The target was the DUF3226 domain-containing protein from Streptobacillus moniliformis.

Target sequence: MNNEMVIFIVEGESDWIYIKKYITELEQNNIKTKKTVRYICSKGKGNLIKKYNVEIKQSKNVVNHYIIVFDVDETTDKQNDEILELVSNSKINNLKLDFIFFNSNIENVFGVSTIDKKKTKISRNFSFQNIIIDSTEFKKENIYEKGSNLYTVIRKILCI

Starting minibinder sequence: MSRRRRRRRRRRIRNIIIIIAVLVNQFIDDDDDEGNKLFPPIARAILAGRRNIEEAIEELEEIRKEGITESPRRLAAFISAFIEAVRKAQ

This is the structural model for those sequences.
């Protein structure tokens, strides 16, 4: 049985809560994934790539598929350089790695107002009810509009 | 031009470049084996943009115009749209 583990590396807990709800919504309208899904929170700004590097060094006997999730507006110059380097080398080095971006950030893409520091509570109360699930896909015809490649990556990697 | 306006423009271009890099990586996976031969030059062009935006734009234009090894039609249209967006942001 080909049940490779898919591991999302996210910056914060609220990011995962949105993504988990998104996956659940997709499964309700399609099929349930047979892949095992886990997440890792990088704990702090700009630690996404560091956390990925630690994880692949510690993963010896199991081939995991990693998905690095980031907000475009929150990348530092250093983080941006690290992401570009990894994206550029991922195919050359045959890494089991994909990337999800949110332009400009995940709350902006899902149309959620975040007043102050209640992101986790807001994400727990969020619902995709009456939202067309693929409307968040980044559209090249409207490059100035908010969007994410979330739909395409999740459908492909989780086989939904 | 003010320092704040130049900084916003540079950040906007940087954000567009990283989006392009991710989407090019994604589209190559969706299309065919030939895309894997093309991605390294496109990736190098995008990486160069971090240090010289004008040179990166020129390199992307050359890749688009040459058509030597046809990337999937969607990839070509996508690159063209993003080059236009970067130029408008300048």
């Amino acid at each position: 049985m080909n049940n490779e583990m898919v591991i999302f590396i996210v910056e914060g807990e609220s990011d995962w809560i949105y993504i988990k709800k998104y996956i659940t919504e997709l499964e309700q309208n399609n099929i349930k994934t047979k892949k095992t899904v886990r997440y890792i929170c990088s704990k702090g700004k700009g630690n996404l790539i560091k956390k990925y590097n630690v994880e692949i060094k510690q993963s010896k006997n199991v081939v995991n598929h990693y998905i690095i999730v980031f907000d475009v507006d929150e990348t530092t110059d250093k983080q941006n350089d690290e992401i570009l380097e990894l994206v550029s080398n991922s195919k050359i080095n045959n890494l089991k790695l994909d990337f999800i971006f949110f332009n400009s950030n995940i709350e902006n893409v899902f149309g959620v107002s975040t007043i102050d520091k209640k992101k986790t509570k807001i994400s727990r109360n969020f619902s995709f009810q009456n939202i067309i699930i693929d409307s968040t896909e980044f559209k090249k015809e409207n490059i100035y509009e908010k969007g994410s490649n979330l739909y395409t990556v999740i459908r492909k990697i989780l086989c939904i | 031009m003010s320092r704040r306006r130049r900084r916003r423009r540079r950040r906007r271009i940087r954000n567009i470049i990283i989006i392009i890099a991710v989407l090019v990586n994604q589209f190559i996976d969706d299309d065919d084996d030939e895309g894997n031969k093309l991605f390294p030059p496109i990736a190098r062009a995008i990486l160069a943009g971090r240090r010289n935006i004008e040179e990166a734009i020129e390199e992307l234009e050359e890749i688009r115009k040459e058509g030597i090894t046809e990337s999937p039609r969607r990839l070509a249209a996508f690159i063209s749209a993003f080059i236009e967006a970067v130029r408008k942001a300048q």

All structures and binding outcomes described here came from computation, and none was measured in an experiment.

The first candidate swapped I to W at binder position 18, V to A at 22 and R to F at 50. It scored far below the starting design and could not be placed on the target with confidence. In the starting complex, I18 and V22 of the binder's first helix both rested on target F70, with I18 also reaching N80, I83 and L84, and V22 reaching F99 and F101. R50, in the second helix, formed a salt bridge with target D81. Tryptophan may have crowded this patch and alanine underfilled it, while phenylalanine could not form the salt bridge.

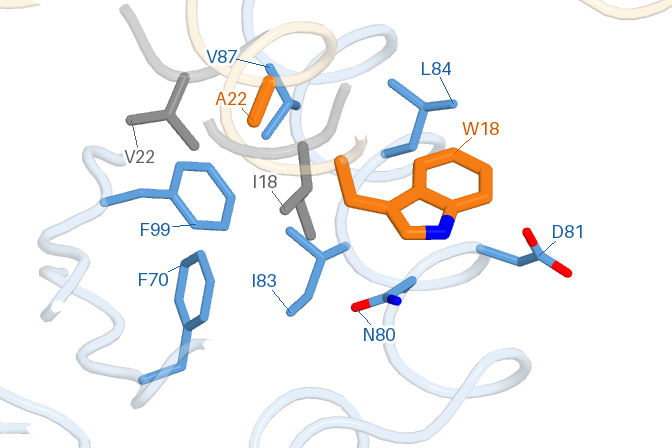
The swaps I to W at 18 and V to A at 22 are shown with target F70, I83, L84 and F99, with old side chains in gray, new ones in orange and target residues in blue. These views use one predicted model apiece and draw its polar contacts as dashes; only those that persist from model to model count as bonds in the text.

The second candidate swapped I to T at position 19, D to K at 30 and F to K at 82, and was predicted to bind more weakly than the starting design. Binder I19 had lain against target V72, F101, N103 and F138, but the smaller, more polar threonine kept only the phenylalanines. In the fourth helix, F82 had covered target F138 and I143, whereas lysine only grazed I143. A new contact between binder K30 and target N94 apparently did not make up for the lost nonpolar packing.

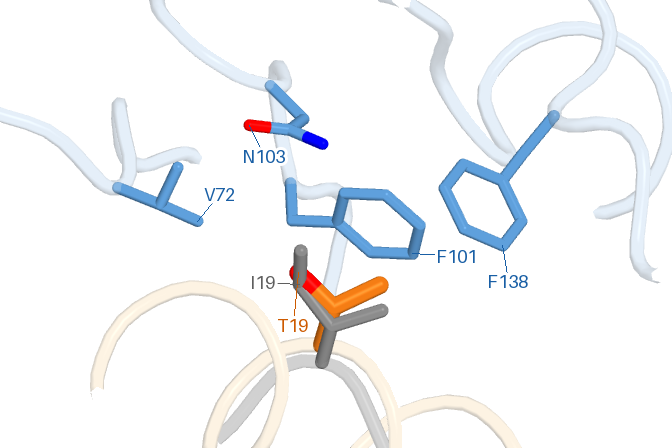
The swap I to T at 19 is shown with target V72, F101, N103 and F138.

The third candidate combined I to W at position 19, A to W at 21 and V to D at 22. It scored far below the starting design, with no reliable binding geometry. Binder A21 had only brushed target L84 and V87, and I19 already had close neighbors on the target, so the tryptophans may have lacked room. Aspartate at 22 would also have put a charge against the target's aromatic rings, which is usually costly.

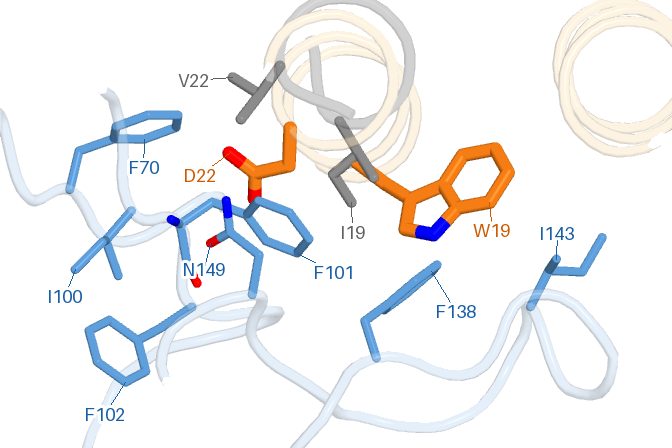
The swaps I to W at 19 and V to D at 22 are shown with target F70, F101 and F138, with the candidate laid onto the earlier design's pose.

The fourth candidate, with R to Y at position 14, Q to R at 26 and A to N at 85, also scored far below the starting design. Its position on the target was uncertain. Binder R14 had formed a salt bridge with target D77, Q26 had hydrogen bonded to target N149, and A85 had sat against target I143. Tyrosine removed the charge that complemented D77, but any of the three swaps could have contributed.

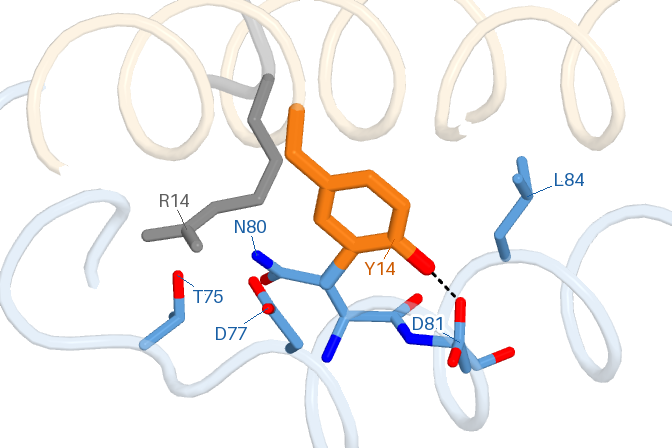
The swap R to Y at 14 is shown with target T75, D77 and N80.

In the fifth candidate, I became L at position 18, V became R at 22 and F became A at 39. Predicted binding was much weaker, and no dependable pose emerged. Leucine preserved the nonpolar character of position 18, but arginine brought a long, charged side chain to the target's F70, F99 and F101. Alanine removed the ring that had lain along target S88 and K91. The latter two swaps seemed the likelier causes.

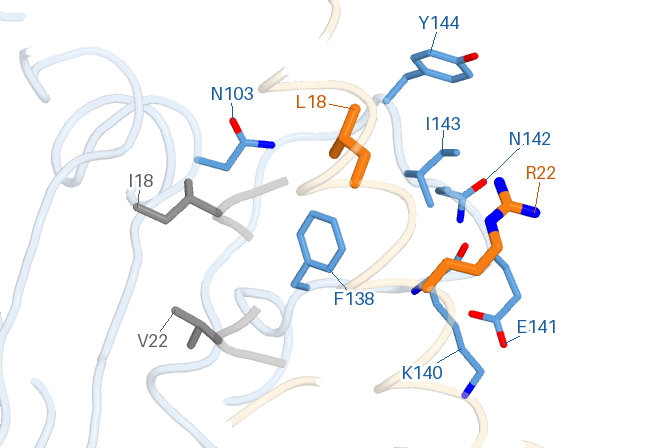
The swaps V to R at 22 and I to L at 18 are shown with target N103, F138, I143 and Y144, with the candidate laid onto the earlier design's pose.

The sixth candidate swapped F to I at position 39, A to T at 85 and K to E at 88. It scored about level with the starting design, which was retained. Binder I39 kept target K91 and touched I92 in place of S88, while T85 met target Y144 in place of I143. Binder position 88 lost only a faint contact with Y144. Trading one contact for a similar one may explain the unchanged result.

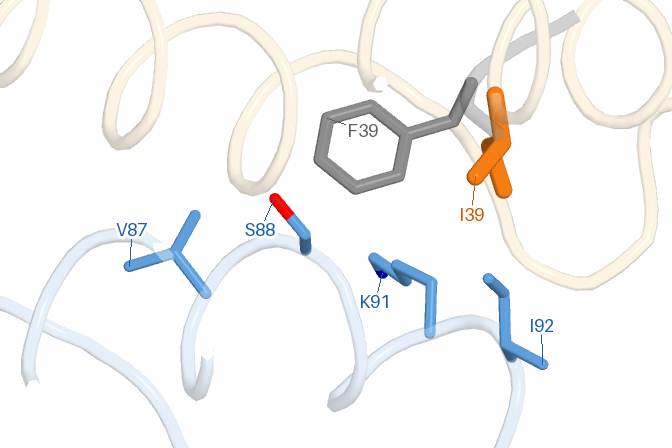
The swap F to I at 39 is shown with target S88, K91 and I92.

The seventh candidate paired V to R at position 22 with A to V at 43. It scored far below the starting design and had no trustworthy pose. Binder A43 had rested on target S88, and valine added only modest bulk there. Arginine again confronted the target's phenylalanines with a charge, making it the more plausible cause.

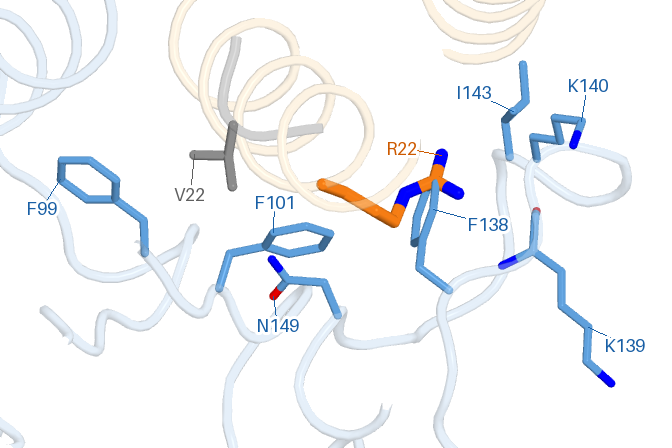
The swap V to R at 22 is shown with target F99, F101 and F138, with the candidate laid onto the earlier design's pose.

The eighth candidate swapped R to K at position 11 and F to L at 78. It was predicted to bind more tightly and became the best design so far, so both swaps were carried forward. Binder R11 had made no stable contact, and lysine only grazed target D73. L78 touched target K140, as phenylalanine had. These local contacts explained little, but elsewhere binder R50 gained a salt bridge with target E85 and binder F39 reached target I92, which may have helped.

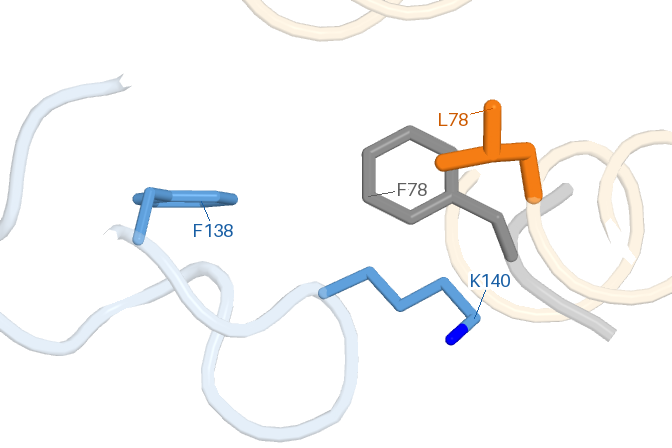
The swap F to L at 78 is shown with target F138 and K140.

The ninth candidate, with I to N at position 16 and P to A at 40, scored below the best design so far. Binder I16 had packed against the ring of target Y144, whereas the polar asparagine lay against I143 instead. Neither residue at 40 held a steady contact in this comparison. Binder I19, F39 and L47 also lost contacts with target F138, I92 and S88, respectively, suggesting looser packing despite a new hydrogen bond from binder K11 to the backbone of target T75.

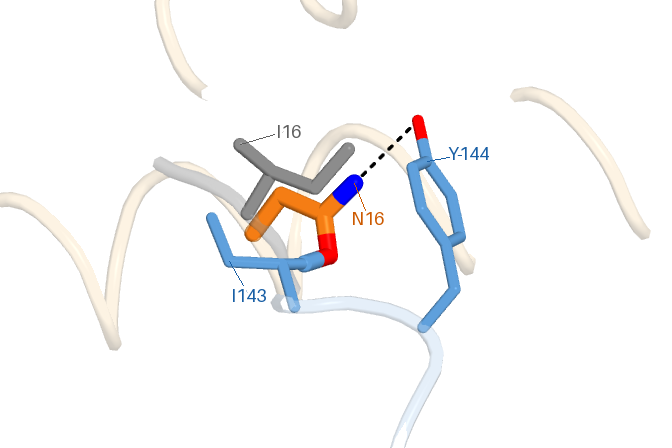
The swap I to N at 16 is shown with target I143 and Y144.

The tenth candidate swapped Q to E at position 26 and A to I at 48. Weaker binding was predicted than for the best design so far. Glutamate kept the hydrogen bond to target N149 but lost glutamine's contact with T152, and position 48 stayed clear of the target. Binder I19 and L23 both lost target F138, and binder A89 lost a backbone hydrogen bond to target Y144. A charge beside the nonpolar patch may have been unfavorable, though its effect was not isolated.

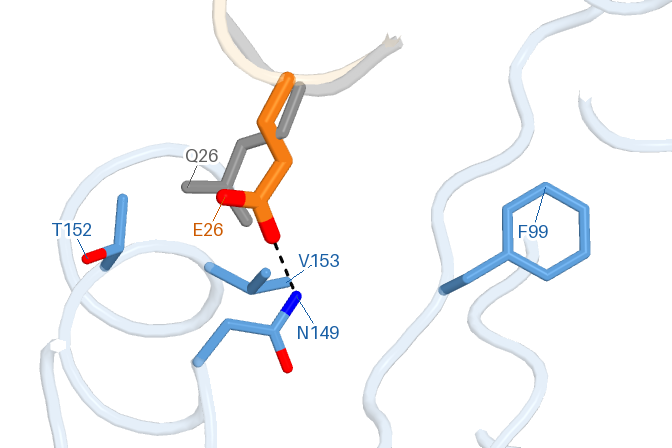
The swap Q to E at 26 is shown with target F99, N149 and T152.

The eleventh candidate swapped V to I at position 22, F to I at 27 and D to P at 30. It scored above the best design so far and replaced it, with all three swaps kept. Binder I22 met the same target F70, F99 and F101 as valine, and its extra carbon may have filled that site better. Position 27 made no lasting contact, and P30 gave up aspartate's salt bridge to target K91. Binder I19 and I20 moved onto target Y144, and L23 onto I143, as contacts with F138 were lost. No single swap could be credited.

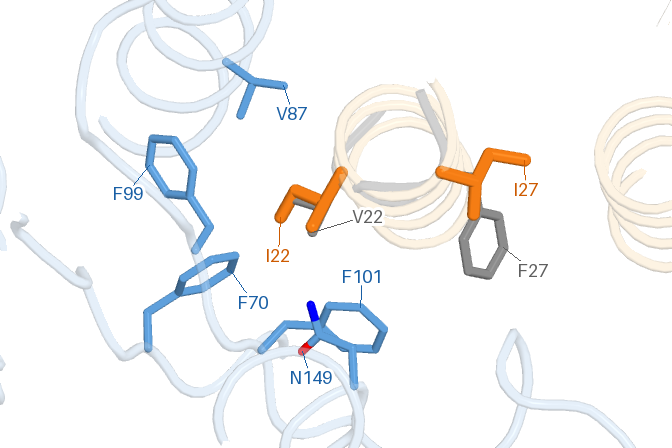
The swaps V to I at 22 and F to I at 27 are shown with target F70, F99 and F101.

The twelfth candidate, with F to L at position 39 and N to D at 52, scored far below the best design so far. Leucine kept target K91 but lost S88, and loop position 52 remained out of contact. Further away, binder K11 and R14 lost hydrogen bonds to target D73 and T75, and binder R74 came near the like charge of target K140. The small local change did not explain so large a drop, especially as isoleucine at 39 had been tolerated earlier.

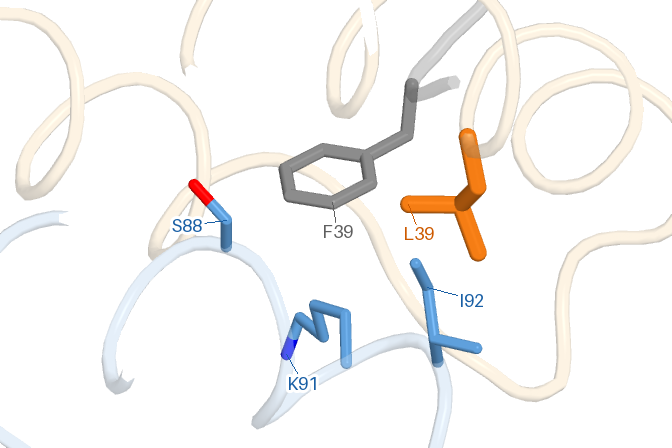
The swap F to L at 39 is shown with target S88, K91 and I92.

The thirteenth candidate swapped I to V at position 28, R to E at 50 and F to L at 82. It was predicted to bind far more weakly than the best design so far. Binder V28 preserved the contacts with target K91. E50, however, lost arginine's hydrogen bond to target N80, salt bridge to D81 and packing on L84, and its negative charge was probably repelled by D81. The pose shifted, and binder L82, I19 and I20 all lay out of contact with target Y144.

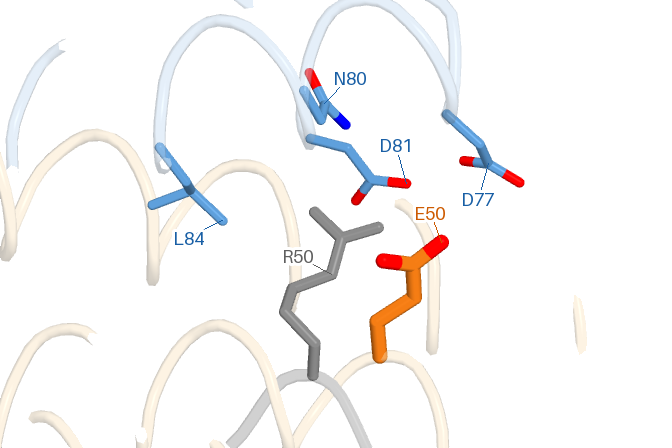
The swap R to E at 50 is shown with target N80, D81 and L84.

The fourteenth candidate swapped I to V at position 18 and A to V at 43. It scored above the best design so far, and both swaps were carried forward. Binder V18 kept target F70 and N80 and exchanged I83 for L84, while V43, like alanine, only skimmed target S88. Binder K11 left target D73 and took over hydrogen bonding to T75 from R14, which now packed on target D77. The smaller residue at 18 may have let the helix settle better. The presence of V43 here also pointed to arginine at 22 as the seventh candidate's problem.

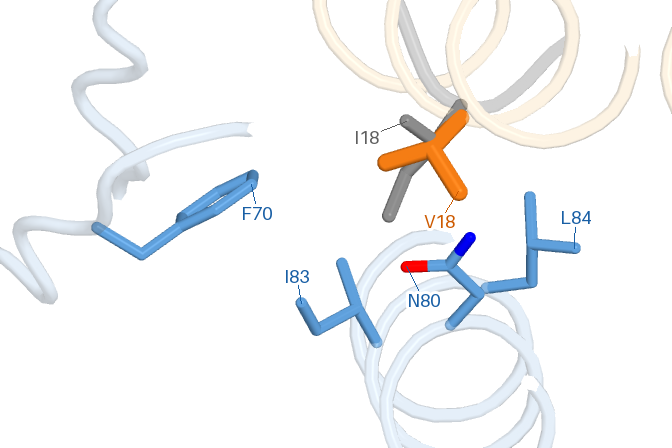
The swap I to V at 18 is shown with target F70, N80, I83 and L84.

The fifteenth candidate, with I to T at position 42 and A to I at 81, scored far below the best design so far. Position 42 was not in steady contact before or after. Binder A81 had sat against target Y144, with its backbone hydrogen bonded to N142, and isoleucine kept neither contact. The pose shifted, and although new contacts formed, binder K11, R14 and I17 lost interactions with target T75, D77 and L84. The branched side chain was probably too large for so close an approach, though threonine may also have disturbed the binder's fold.

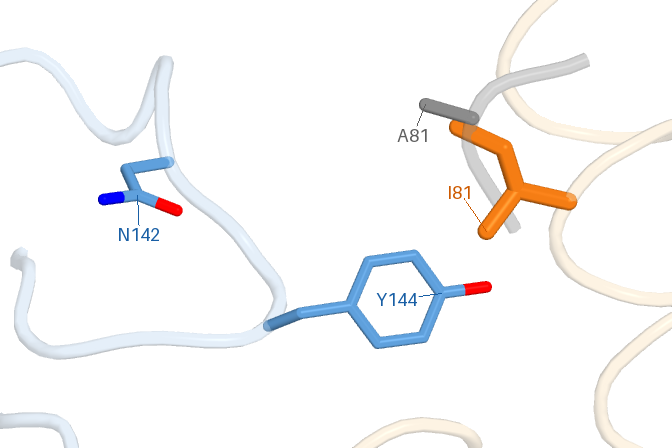
The swap A to I at 81 is shown with target N142 and Y144.

The fourteenth candidate was the best overall. It carried K11, V18, I22, I27, P30, V43 and L78, scored far above the starting design and had a confidently predicted interface.

Final sequence: MSRRRRRRRRKRIRNIIVIIAILVNQIIDPDDDEGNKLFPPIVRAILAGRRNIEEAIEELEEIRKEGITESPRRLAALISAFIEAVRKAQ

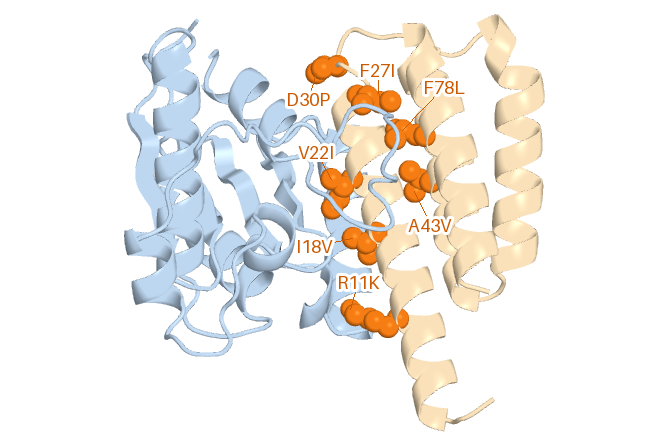
The final complex is shown with the target in pale blue, the binder in pale orange and the side chains that differ from the start as orange spheres.

Overall, the predictions favored a first helix that laid medium-sized nonpolar side chains across target F70, V72, L84, F99 and F101, with valine at binder position 18, isoleucine at 19 and 22, and leucine at 23. Target Y144 anchored a neighboring patch, met by binder I16, I19, I20, F82 and the small A81. Around this core, the favored design had positive charges at 14 and 50 for target D77 and D81, lysine at 11 for hydrogen bonds to target T75, glutamine at 26 for target N149 and T152, and phenylalanine at 39 against target S88 and K91. The predictions argued against charge at 22, tryptophan at 18 or 19, polar residues at 16 or 19, bulk at 81 and loss of the arginines at 14 and 50. Because every candidate combined swaps, these preferences for individual positions remained inferences.